A phenylalanine at the end of a β-strand marked the site studied here on the glutathione import ATP-binding protein GsiA. Beside it ran a loop and a short helical turn, and several arginines lay around the margins. The starting design was a 65-residue helical minibinder. All structures and changes in binding described here came from computation, and none from experiment.

Target sequence: MLSVRALRKSFGATVAADDVTFDLAAGGSLGLVGESGSGKTTIARMLVGLVAPDSGTIAVAGRERGTRERGRAARLRRAREIQMVFQDPYLSLDPRLTAEECLHTALRLHGRPRARAAELLEQVGLGAREAGARPHRLSGGQRQRLAIARALAVEPSVLVLDEAVAALDVSIQAQILELLAGVRRESGVALLFVSHDLAVVRHLCEETLVLHRGVVVERGPVERVLAEPEHPYTRLLLDSVPRPGWDPAAVVRP

Starting binder sequence: METIEELLEKLRKLGRKAEPGKNAEKIKKKEDKLVKKFFKENPVSEDEEDKIYQVLYQFRQIYLL

Modelled complex:
């Protein structure tokens, strides 16, 4: 279980997180939803330890993350608590390694069987050609599949997905969402899905938080938030389909 | 004045040297110092910021977080 309490972060005058508190149950799924500038990516970076919070706590299975234990075992344990997949994972992948070398490295370091690499590649739909390819020879969708496989090689408690389908074609997006749903069922990994799109969150998540300017303005079961949005910002997000070029109501009004 | 590409290359070189049980803490401190200085001295777009964190994560993912 992931527990976040009173998380705060500012960058000068810009507030990225203000008293952000939430839980993610073991094997659960949670959507963190907001537009650009809402603070959602900064929260993801704080969870994985790339950004230090100004205050507040982050805990996994009752262990508080932060400036405590040092050494190999503690670092490997923290990596197994939370893993992250970026929207465009390209720079997060080592350009010198083929896909299978990337997986072997993670497996070896965490003491997982080498044979697991072939299983992971199959699980994410990468074949023999992709296994032998470095990132620059992979498509965006294939890189995303590899980034997911690399994270799964660690066998994390929580997988954070930061806009992980936003840059993909609709058909590839559906494939990745189905992949993630299957991974959750089979491995029991908890998913934190960071997105600007409530419809995408609906497909993958049980619960959602709506984030606006660093503040959680609404929370609850995804179906309830979609059907009965309580906060004006949530309603605005639900109406954020591509802007129409015309307004039929404006035409008929006197 | 350091460019984003010069910073990313420095971070890649440092990340490749990291060993979980030996120098990981020293490497992390060096990386954090470089990034903090870069942010202080340069306006950084959201895209550039994300590139920095992705390169940091490239090596930190499995043993430095």
């Amino acid at each position: 279980m992931l527990s976040v309490r009173a998380l705060r972060k500012s960058f000068g005058a810009t507030v990225a997180a203000d008293d952000v508190t939430f839980d993610l149950a073991a094997g659960g799924s949670l959507g963190l939803v907001g537009e650009s500038g809402s603070g959602k990516t900064t929260i993801a970076r704080m969870l994985v330890g790339l950004v230090a919070p100004d205050s507040g706590t982050i805990a996994v299975a009752g262990r508080e993350r932060g400036t405590r234990e040092r050494g190999r075992a503690a670092r490997l344990r923290r990596a197994r608590e939370i893993q992250m997949v970026f929207q465009d994972p390209y720079l997060s992948l080592d350009p010198r390694l083929t896909a299978e070398e990337c997986l072997h490295t993670a497996l070896r370091l965490h003491g997982r069987p080498r044979a697991r690499a072939a299983e992971l590649l199959e699980q994410v739909g990468l074949g023999a050609r992709e296994a032998g390819a470095r990132p620059h020879r992979l498509s965006g969708g294939q890189r995303q599949r590899l980034a997911i496989a690399r994270a799964l090689a660690v066998e994390p408690s929580v997988l954070v997905l930061d806009e992980a389908v936003a840059a993909l074609d609709v058909s590839i997006q559906a494939q990745i969402l189905e992949l993630l749903a299957g991974v959750r069922r089979e491995s029991g990994v908890a998913l934190l899905f960071v997105s600007h799109d409530l419809a995408v969150v609906r497909h993958l998540c049980e619960e959602t938080l709506v984030l606006h300017r660093g503040v959680v303005v609404e929370r609850g079961p995804v179906e309830r938030v979609l059907a009965e949005p309580e906060h004006p910002y949530t309603r605005l997000l639900l109406d954020s389909v591509p802007r129409p070029g015309w307004d039929p109501a404006a035409v008929v009004r006197p | 004045m350091e460019t984003i590409e010069e910073l990313l290359e420095k971070l890649r070189k440092l990340g490749r040297k990291a060993e979980p049980g030996k120098n990981a803490e020293k490497i992390k401190k060096k990386e954090d110092k470089l990034v903090k200085k870069f942010f202080k001295e340069n306006p950084v777009s959201e895209d550039e910021e994300d590139k920095i964190y992705q390169v940091l994560y490239q090596f930190r993912q499995i043993y430095l977080l």

The binder's third helix made most of the initial contact, lying across the target's L50, F86 and L91–D94, while its second helix reached the target's R75. Each mutant was built from, and compared with, the best design so far, called the baseline.

## Mutant 1: D50N, Q58M and L64N

The first mutant changed three residues in the binder's third helix. D50 had formed a salt bridge with the target's R45 but sat near the like-charged D162. Q58 had hydrogen-bonded to the backbone of target L91 and L93 and packed along S92–D94, while L64 had only grazed target R75.

The mutant scored above the starting design in the prediction and became the baseline. N50 hydrogen-bonded to the backbone of target Q87, and M58 lay against target S92 and D94. N64 made hydrogen bonds with target R72 and R75 and packed against R75, L76 and L109. Removing a charge near D162 and anchoring the end of the helix may both have helped, but no single mutation could be credited.

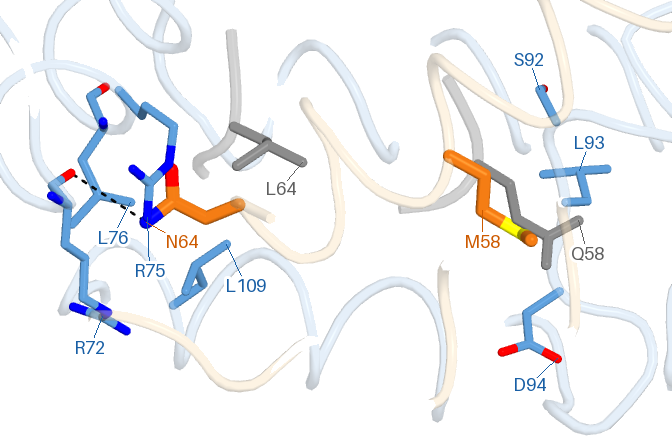
Q58M and L64N near target S92–D94, R72, R75, L76 and L109, with old side chains in gray, new ones in orange and target residues in blue. Here and below, any dashes link polar atoms that lie close in one sampled model; the text goes by what most predictions agree on, which may be fewer bonds.

## Mutant 2: Y57I

Y57, in the binder's third helix, had rested on the target's L50, M84 and F86 and hydrogen-bonded to Q83 and the backbone of M84. With isoleucine in its place, computed binding went down sharply, and the baseline stood.

I57 touched the same hydrophobic residues, along with target V48, but the hydrogen bonds were gone and the binder shifted on the target. Hydrophobic contact alone apparently could not replace a long, flat ring with a polar tip.

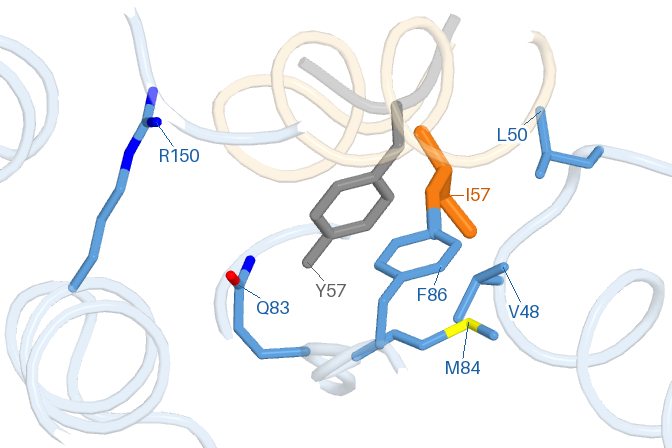
Y57I among target V48, L50, Q83, M84 and F86.

## Mutant 3: N50Y, L56V and M58Q

In the baseline, the binder's N50 had bonded to the backbone of target Q87, L56 had brushed target L50, and M58 had lain on target S92 and D94. The triple mutant came out behind in the prediction and was dropped.

Y50 kept the bond to Q87, added bonds to target D162 and packed against T41 and F86. V56 met target L50, and Q58 touched only S92. Meanwhile, the binder's Q54 lost its bonds to the backbone of target L91 and S92. That disturbance may have outweighed the added contacts, though it could not be traced to one mutation.

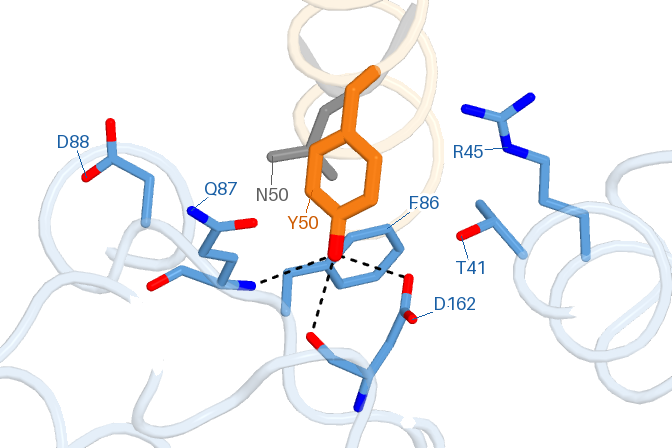
N50Y near target T41, F86, Q87 and D162.

## Mutant 4: M58W

The binder's M58, which had packed against target S92 and D94, was enlarged to tryptophan. The result was a poorer predicted binder, so methionine stayed.

W58 covered target L93 as well, but the binder's Y63 lost its hold on D94 and N50 lost its bond to the Q87 backbone. The rigid indole may have fitted this loop less easily than a flexible chain, at the expense of other contacts.

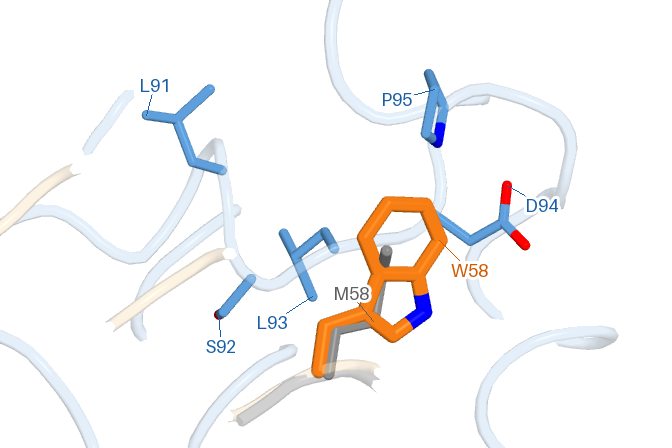
M58W beside the target's L91–P95 stretch.

## Mutant 5: Q54W

Q54, in the binder's third helix, had packed against target F86, P89, L91 and S92 and hydrogen-bonded to the backbone of Q87, D88, L91 and S92. Tryptophan at this position was predicted to destabilize the complex severely and was not retained.

W54 touched target F86, D88 and L91 but made none of those bonds. A glutamine amide can both donate and accept hydrogen bonds, which probably suited this turn of exposed backbone far better than a bulky ring.

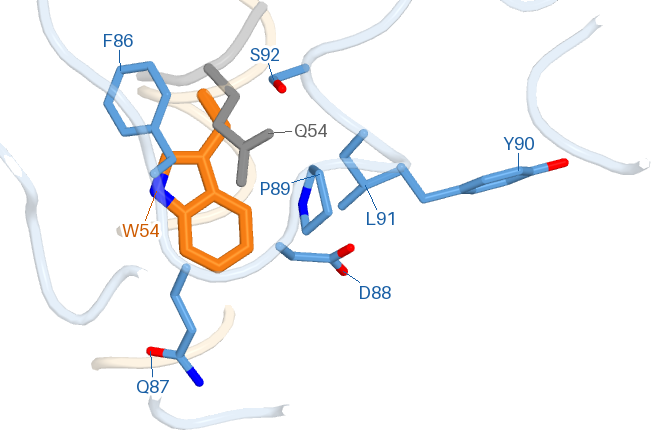
Q54W against the target segment from F86 to S92.

## Mutant 6: Y57F and L65F

This mutant removed the hydroxyl of the binder's Y57, which had bonded to target Q83 and M84 while its ring lay on L50, M84 and F86. It also replaced the terminal L65, then in only glancing contact with target R75. The pair scored below the baseline in the prediction and was set aside.

F57 preserved the packing and reached target V48 but made no hydrogen bonds, and F65 remained marginal. The loss was smaller than with isoleucine, suggesting that ring and hydroxyl each contributed, although L65F clouded the comparison.

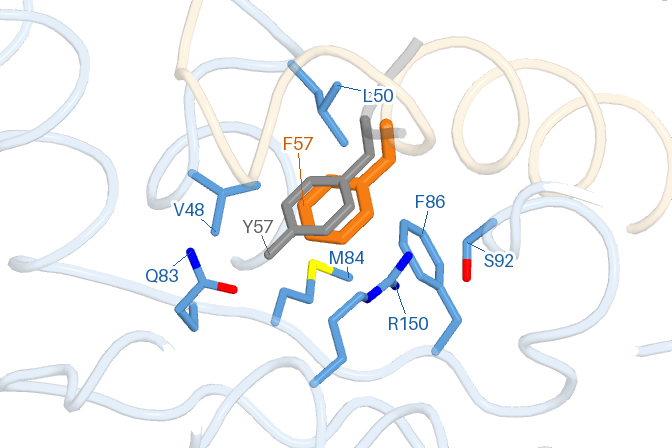
Y57F among target V48, L50, Q83, M84 and F86.

## Mutant 7: K28R and K29D

Neither K28 nor K29, both in the binder's second helix, had made lasting contact with the target. Computed binding went up when they became arginine and aspartate, and this mutant was adopted as the baseline.

R28 packed against target R75 despite their shared charge, as the flat ends of arginines sometimes do. D29 had no steady partner, but the binder's nearby E25 gained contacts with target R70 and G71. Trading a lysine for an acid may have made the helix a better match for this arginine-rich edge, though the two mutations were not tested apart.

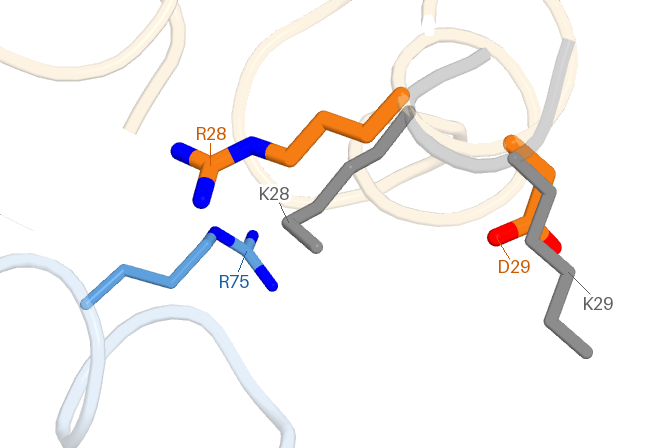
K28R and K29D, shown with target R75.

## Mutant 8: Q54Y

Tyrosine next replaced the binder's Q54, whose amide had been bonded to the target backbone between Q87 and S92. The mutant was a poorer predicted binder and left the baseline unchanged.

Y54 packed against target F86, D88 and L91 without hydrogen-bonding to them. Its hydroxyl, at the far end of a rigid ring, was presumably misplaced to stand in for the amide. The contacts did not explain why the penalty was milder than for tryptophan.

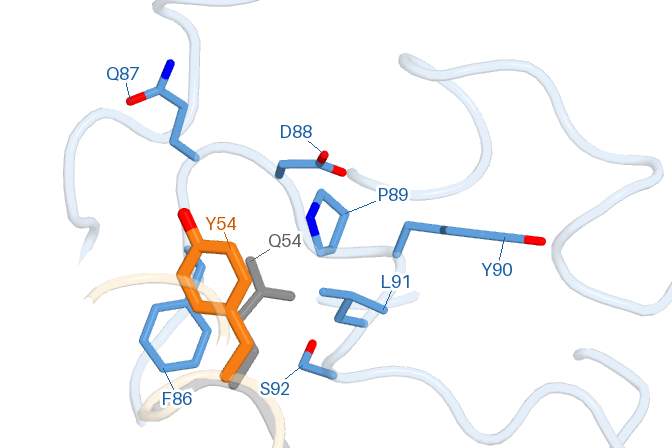
Q54Y beside target F86, D88, L91 and their neighbours.

## Mutant 9: R16M, E25D and Y57Q

One mutation fell in each binder helix. R16 had only skimmed target R96, and E25 had touched target R70 and G71 and formed a salt bridge with R75. Y57 had packed and hydrogen-bonded at the target strand bearing Q83, M84 and F86. The combination came out far behind in the prediction and was discarded.

M16 packed against R96, and D25 kept the contacts of E25 while adding a salt bridge to target R68. Q57, however, touched only F86. Given the earlier results at position 57, losing the tyrosine was the likeliest cause.

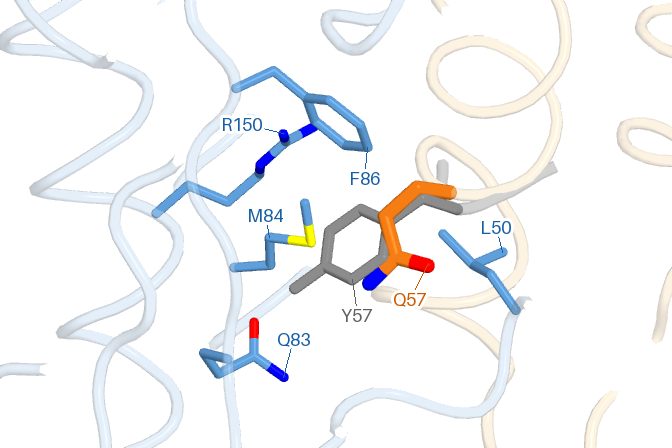
Y57Q near target L50, Q83, M84 and F86.

## Mutant 10: V55Y

The binder's V55 had sat at the edge of the interface, just within reach of target L91. On its replacement by tyrosine, computed binding went down, and valine was kept.

Y55 found no steady contact, and the binder's N50 and Q54 both lost their bonds to the backbone of target Q87. The larger side chain seemed to unsettle its neighbours while offering nothing in return.

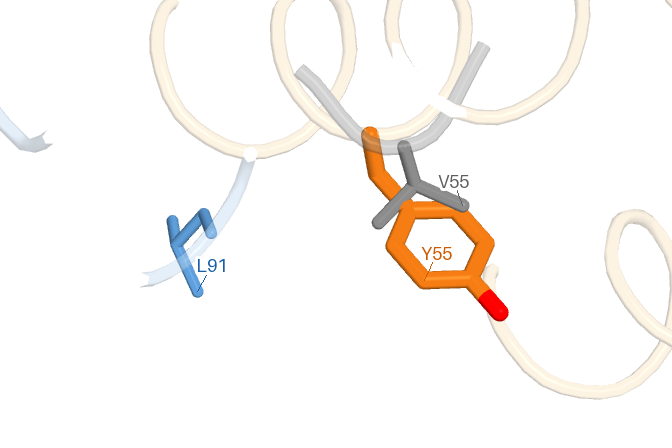
V55Y, shown with target L91.

## Mutant 11: Y57T

Threonine was substituted for the binder's Y57, which had spanned target L50, M84 and F86 to bond with Q83. This mutant scored far below the baseline in the prediction and went no further.

T57 touched only F86. Although it carried a hydroxyl, it was probably too short either to reach Q83 and the M84 backbone or to cover the hydrophobic patch.

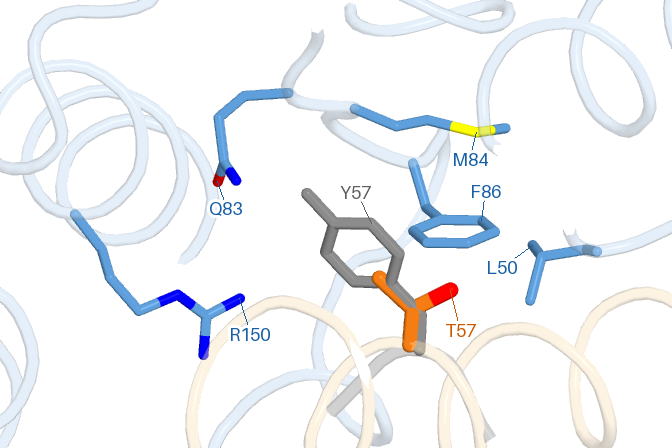
Y57T with target L50, Q83, M84 and F86.

## Mutant 12: Q54L

Leucine offered a nonpolar side chain of similar size to the binder's Q54, which had both packed against and hydrogen-bonded to the target's F86–S92 segment. The mutation was predicted to destabilize the complex greatly, and glutamine remained.

L54 packed against the very same target residues, F86, P89, L91 and S92, yet could form no side-chain hydrogen bonds. This was the clearest sign that the amide mattered, perhaps because covering polar backbone without giving it a partner was costly.

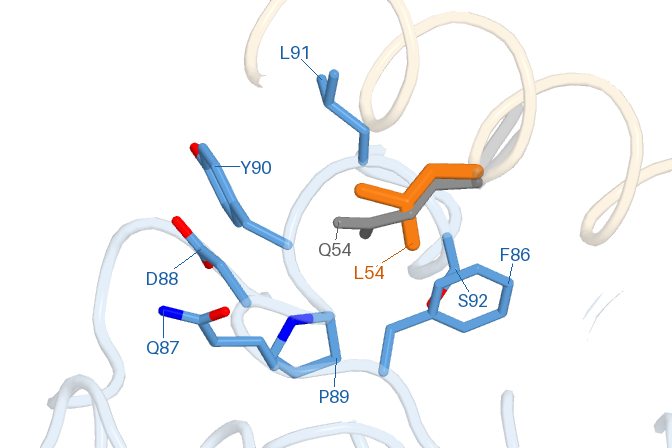
Q54L against target F86, P89, L91 and S92.

## Mutant 13: E25D

The binder's E25 had packed against target R70, bonded to the G71 backbone and paired with R75. Shortened to aspartate, this time with no other mutation, it came out ahead in the prediction and gave the new baseline.

D25 retained all of those interactions, and the binder's D29 gained a salt bridge with target R70. The shorter acid may have let the second helix settle more favorably against the arginine-rich loop. The result also implied that E25D had not been the liability in mutant 9.

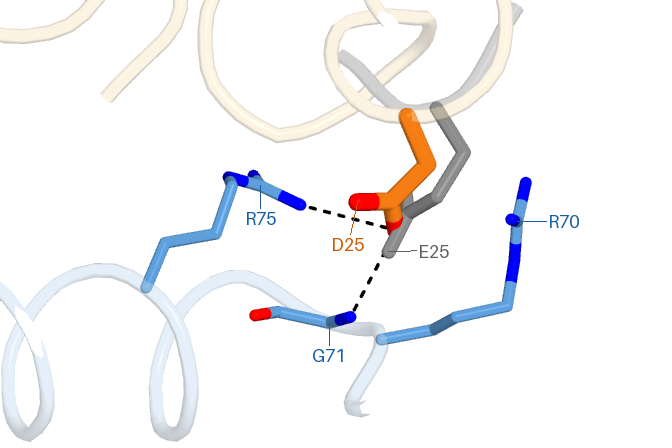
E25D beside target R70, G71 and R75.

## Mutant 14: D32L and Q54K

D32, in the binder's second helix, had had no regular target contact, whereas Q54 had been bonded to the backbone of target Q87, D88, L91 and S92. The double mutant was a much poorer predicted binder and was not carried forward.

L32 also stayed clear of the target. K54 packed against F86, L91 and S92 but bonded only to the backbone of D88. Lysine can donate hydrogen bonds but cannot accept them, which probably made it an incomplete substitute, although an effect of D32L could not be excluded.

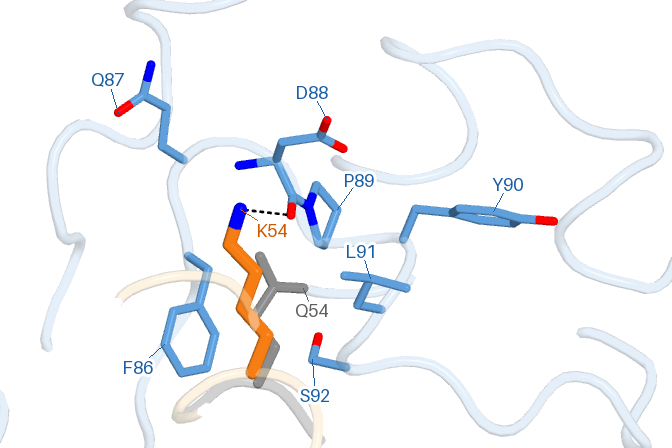
Q54K along the target's F86–S92 segment.

## Mutant 15: A24G, E46S and R60L

The binder's A24 had packed against target R75, E46 had hydrogen-bonded to target S36, and R60 had lightly touched target G49 and L50. With all three replaced, computed binding went down steeply, and the baseline was retained.

G24 hardly met R75, S46 made no steady contact, and L60 only brushed L50. The binder's R28 also left R75 for target R68. Small losses at both ends of the interface may have added up, and glycine may have loosened the second helix, but their shares were unknown.

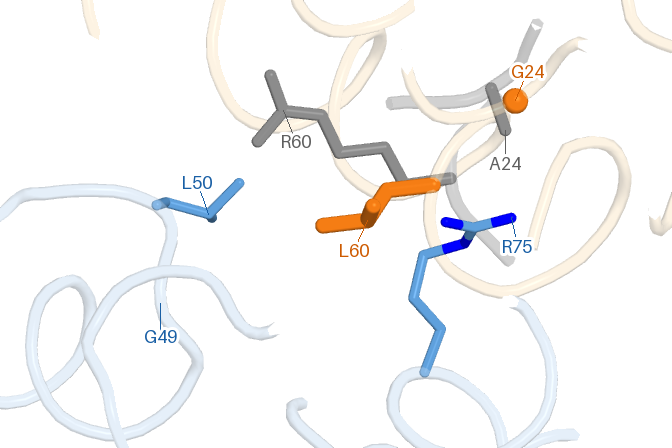
R60L and A24G, shown with target G49, L50 and R75.

## Mutant 16: Q54I and L65E

Isoleucine replaced the binder's Q54, the partner of the target's Q87–S92 backbone. Glutamate replaced L65, which in this baseline had packed against target L76 and L109 and bonded through its backbone to R72. The mutant scored well below the baseline in the prediction and was dropped.

E65 still reached L76 and L109, and its backbone bonded to target R75. I54 packed against F86, L91 and S92 without hydrogen bonds. The resemblance to Q54L pointed to position 54 as the main cause.

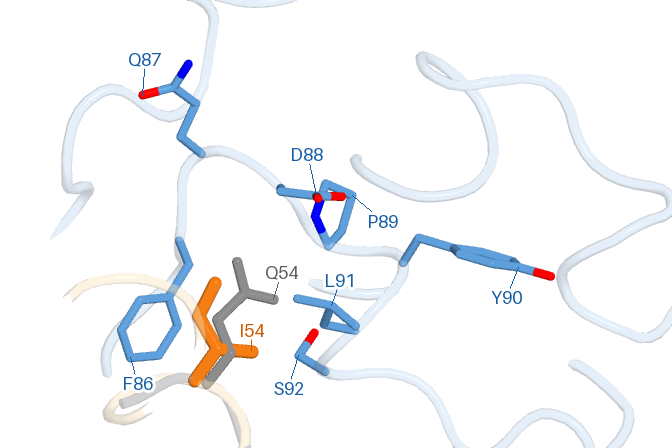
Q54I near target F86, L91 and S92.

## Mutant 17: Y63F and L65K

Near the binder's C-terminus, Y63 had packed against and hydrogen-bonded to target D94, and L65 had lain on target L76 and L109. Mutating both was predicted to destabilize the complex, so neither change was kept.

F63 touched target D94 and T105 but lacked the hydroxyl for the bond. K65 gave up the leucine patch and only grazed target R75, whose charge it shared. Either loss could have accounted for the decline.

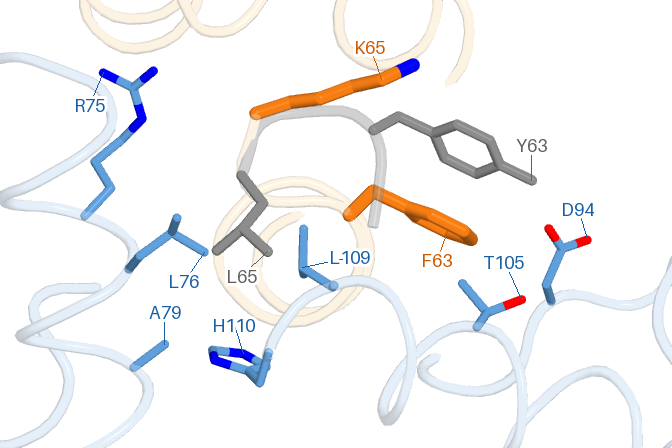
L65K and Y63F near target R75, L76, D94, T105 and L109.

## Mutant 18: V55A, Y63H and L65Y

In the baseline, the binder's V55 had packed against target L91, Y63 had engaged target D94, and L65 had covered target L76 and L109. The triple mutant came out far behind in the prediction and was also set aside.

A55 and H63 made no steady contacts, and Y65 scarcely reached target R75. The binder's N50 and Q54 also lost their bonds to the Q87 backbone. Losing several peripheral supports together probably loosened the centre of the interface.

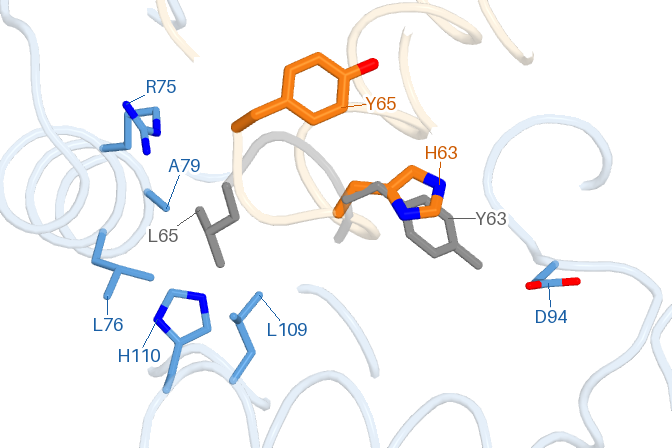
L65Y and Y63H, shown with target R75, L76, D94 and L109.

## The final design and the needs of the site

The best design was mutant 13, which carried E25D, K28R, K29D, D50N, Q58M and L64N. It was a far better predicted binder than the starting design, and its interface was modelled with confidence.

Final binder sequence: METIEELLEKLRKLGRKAEPGKNADKIRDKEDKLVKKFFKENPVSEDEENKIYQVLYMFRQIYNL

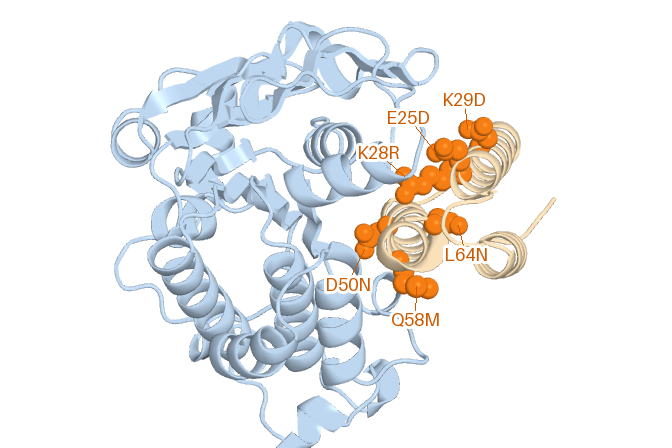
The final complex, with the target in pale blue, the binder in pale orange and the side chains that differ from the start as orange spheres.

Above all, the predictions favored two residues present from the start. Binder position 54 called for glutamine, whose amide matched the target backbone from Q87 to S92. Position 57 called for tyrosine, with its ring on target L50, M84 and F86 and its hydroxyl at Q83 and the M84 backbone. Every mutant that replaced either had lower computed binding, including those that preserved the packing.

Around this core, the predictions favored a neutral asparagine at 50, methionine over tryptophan at 58 and valine over tyrosine at 55. At the target's arginine-rich edge, they preferred aspartate to glutamate at 25, with R28 and D29 alongside. The preferred C-terminus had Y63 on target D94, followed by N64, with L65 on target L76 and L109. The evidence for positions 28, 29, 50 and 63–65 came only from combined mutations. What the predictions argued against was adding bulk beside the core, stripping several edge contacts at once and, most of all, giving up well-placed hydrogen bonds for hydrophobic contact alone.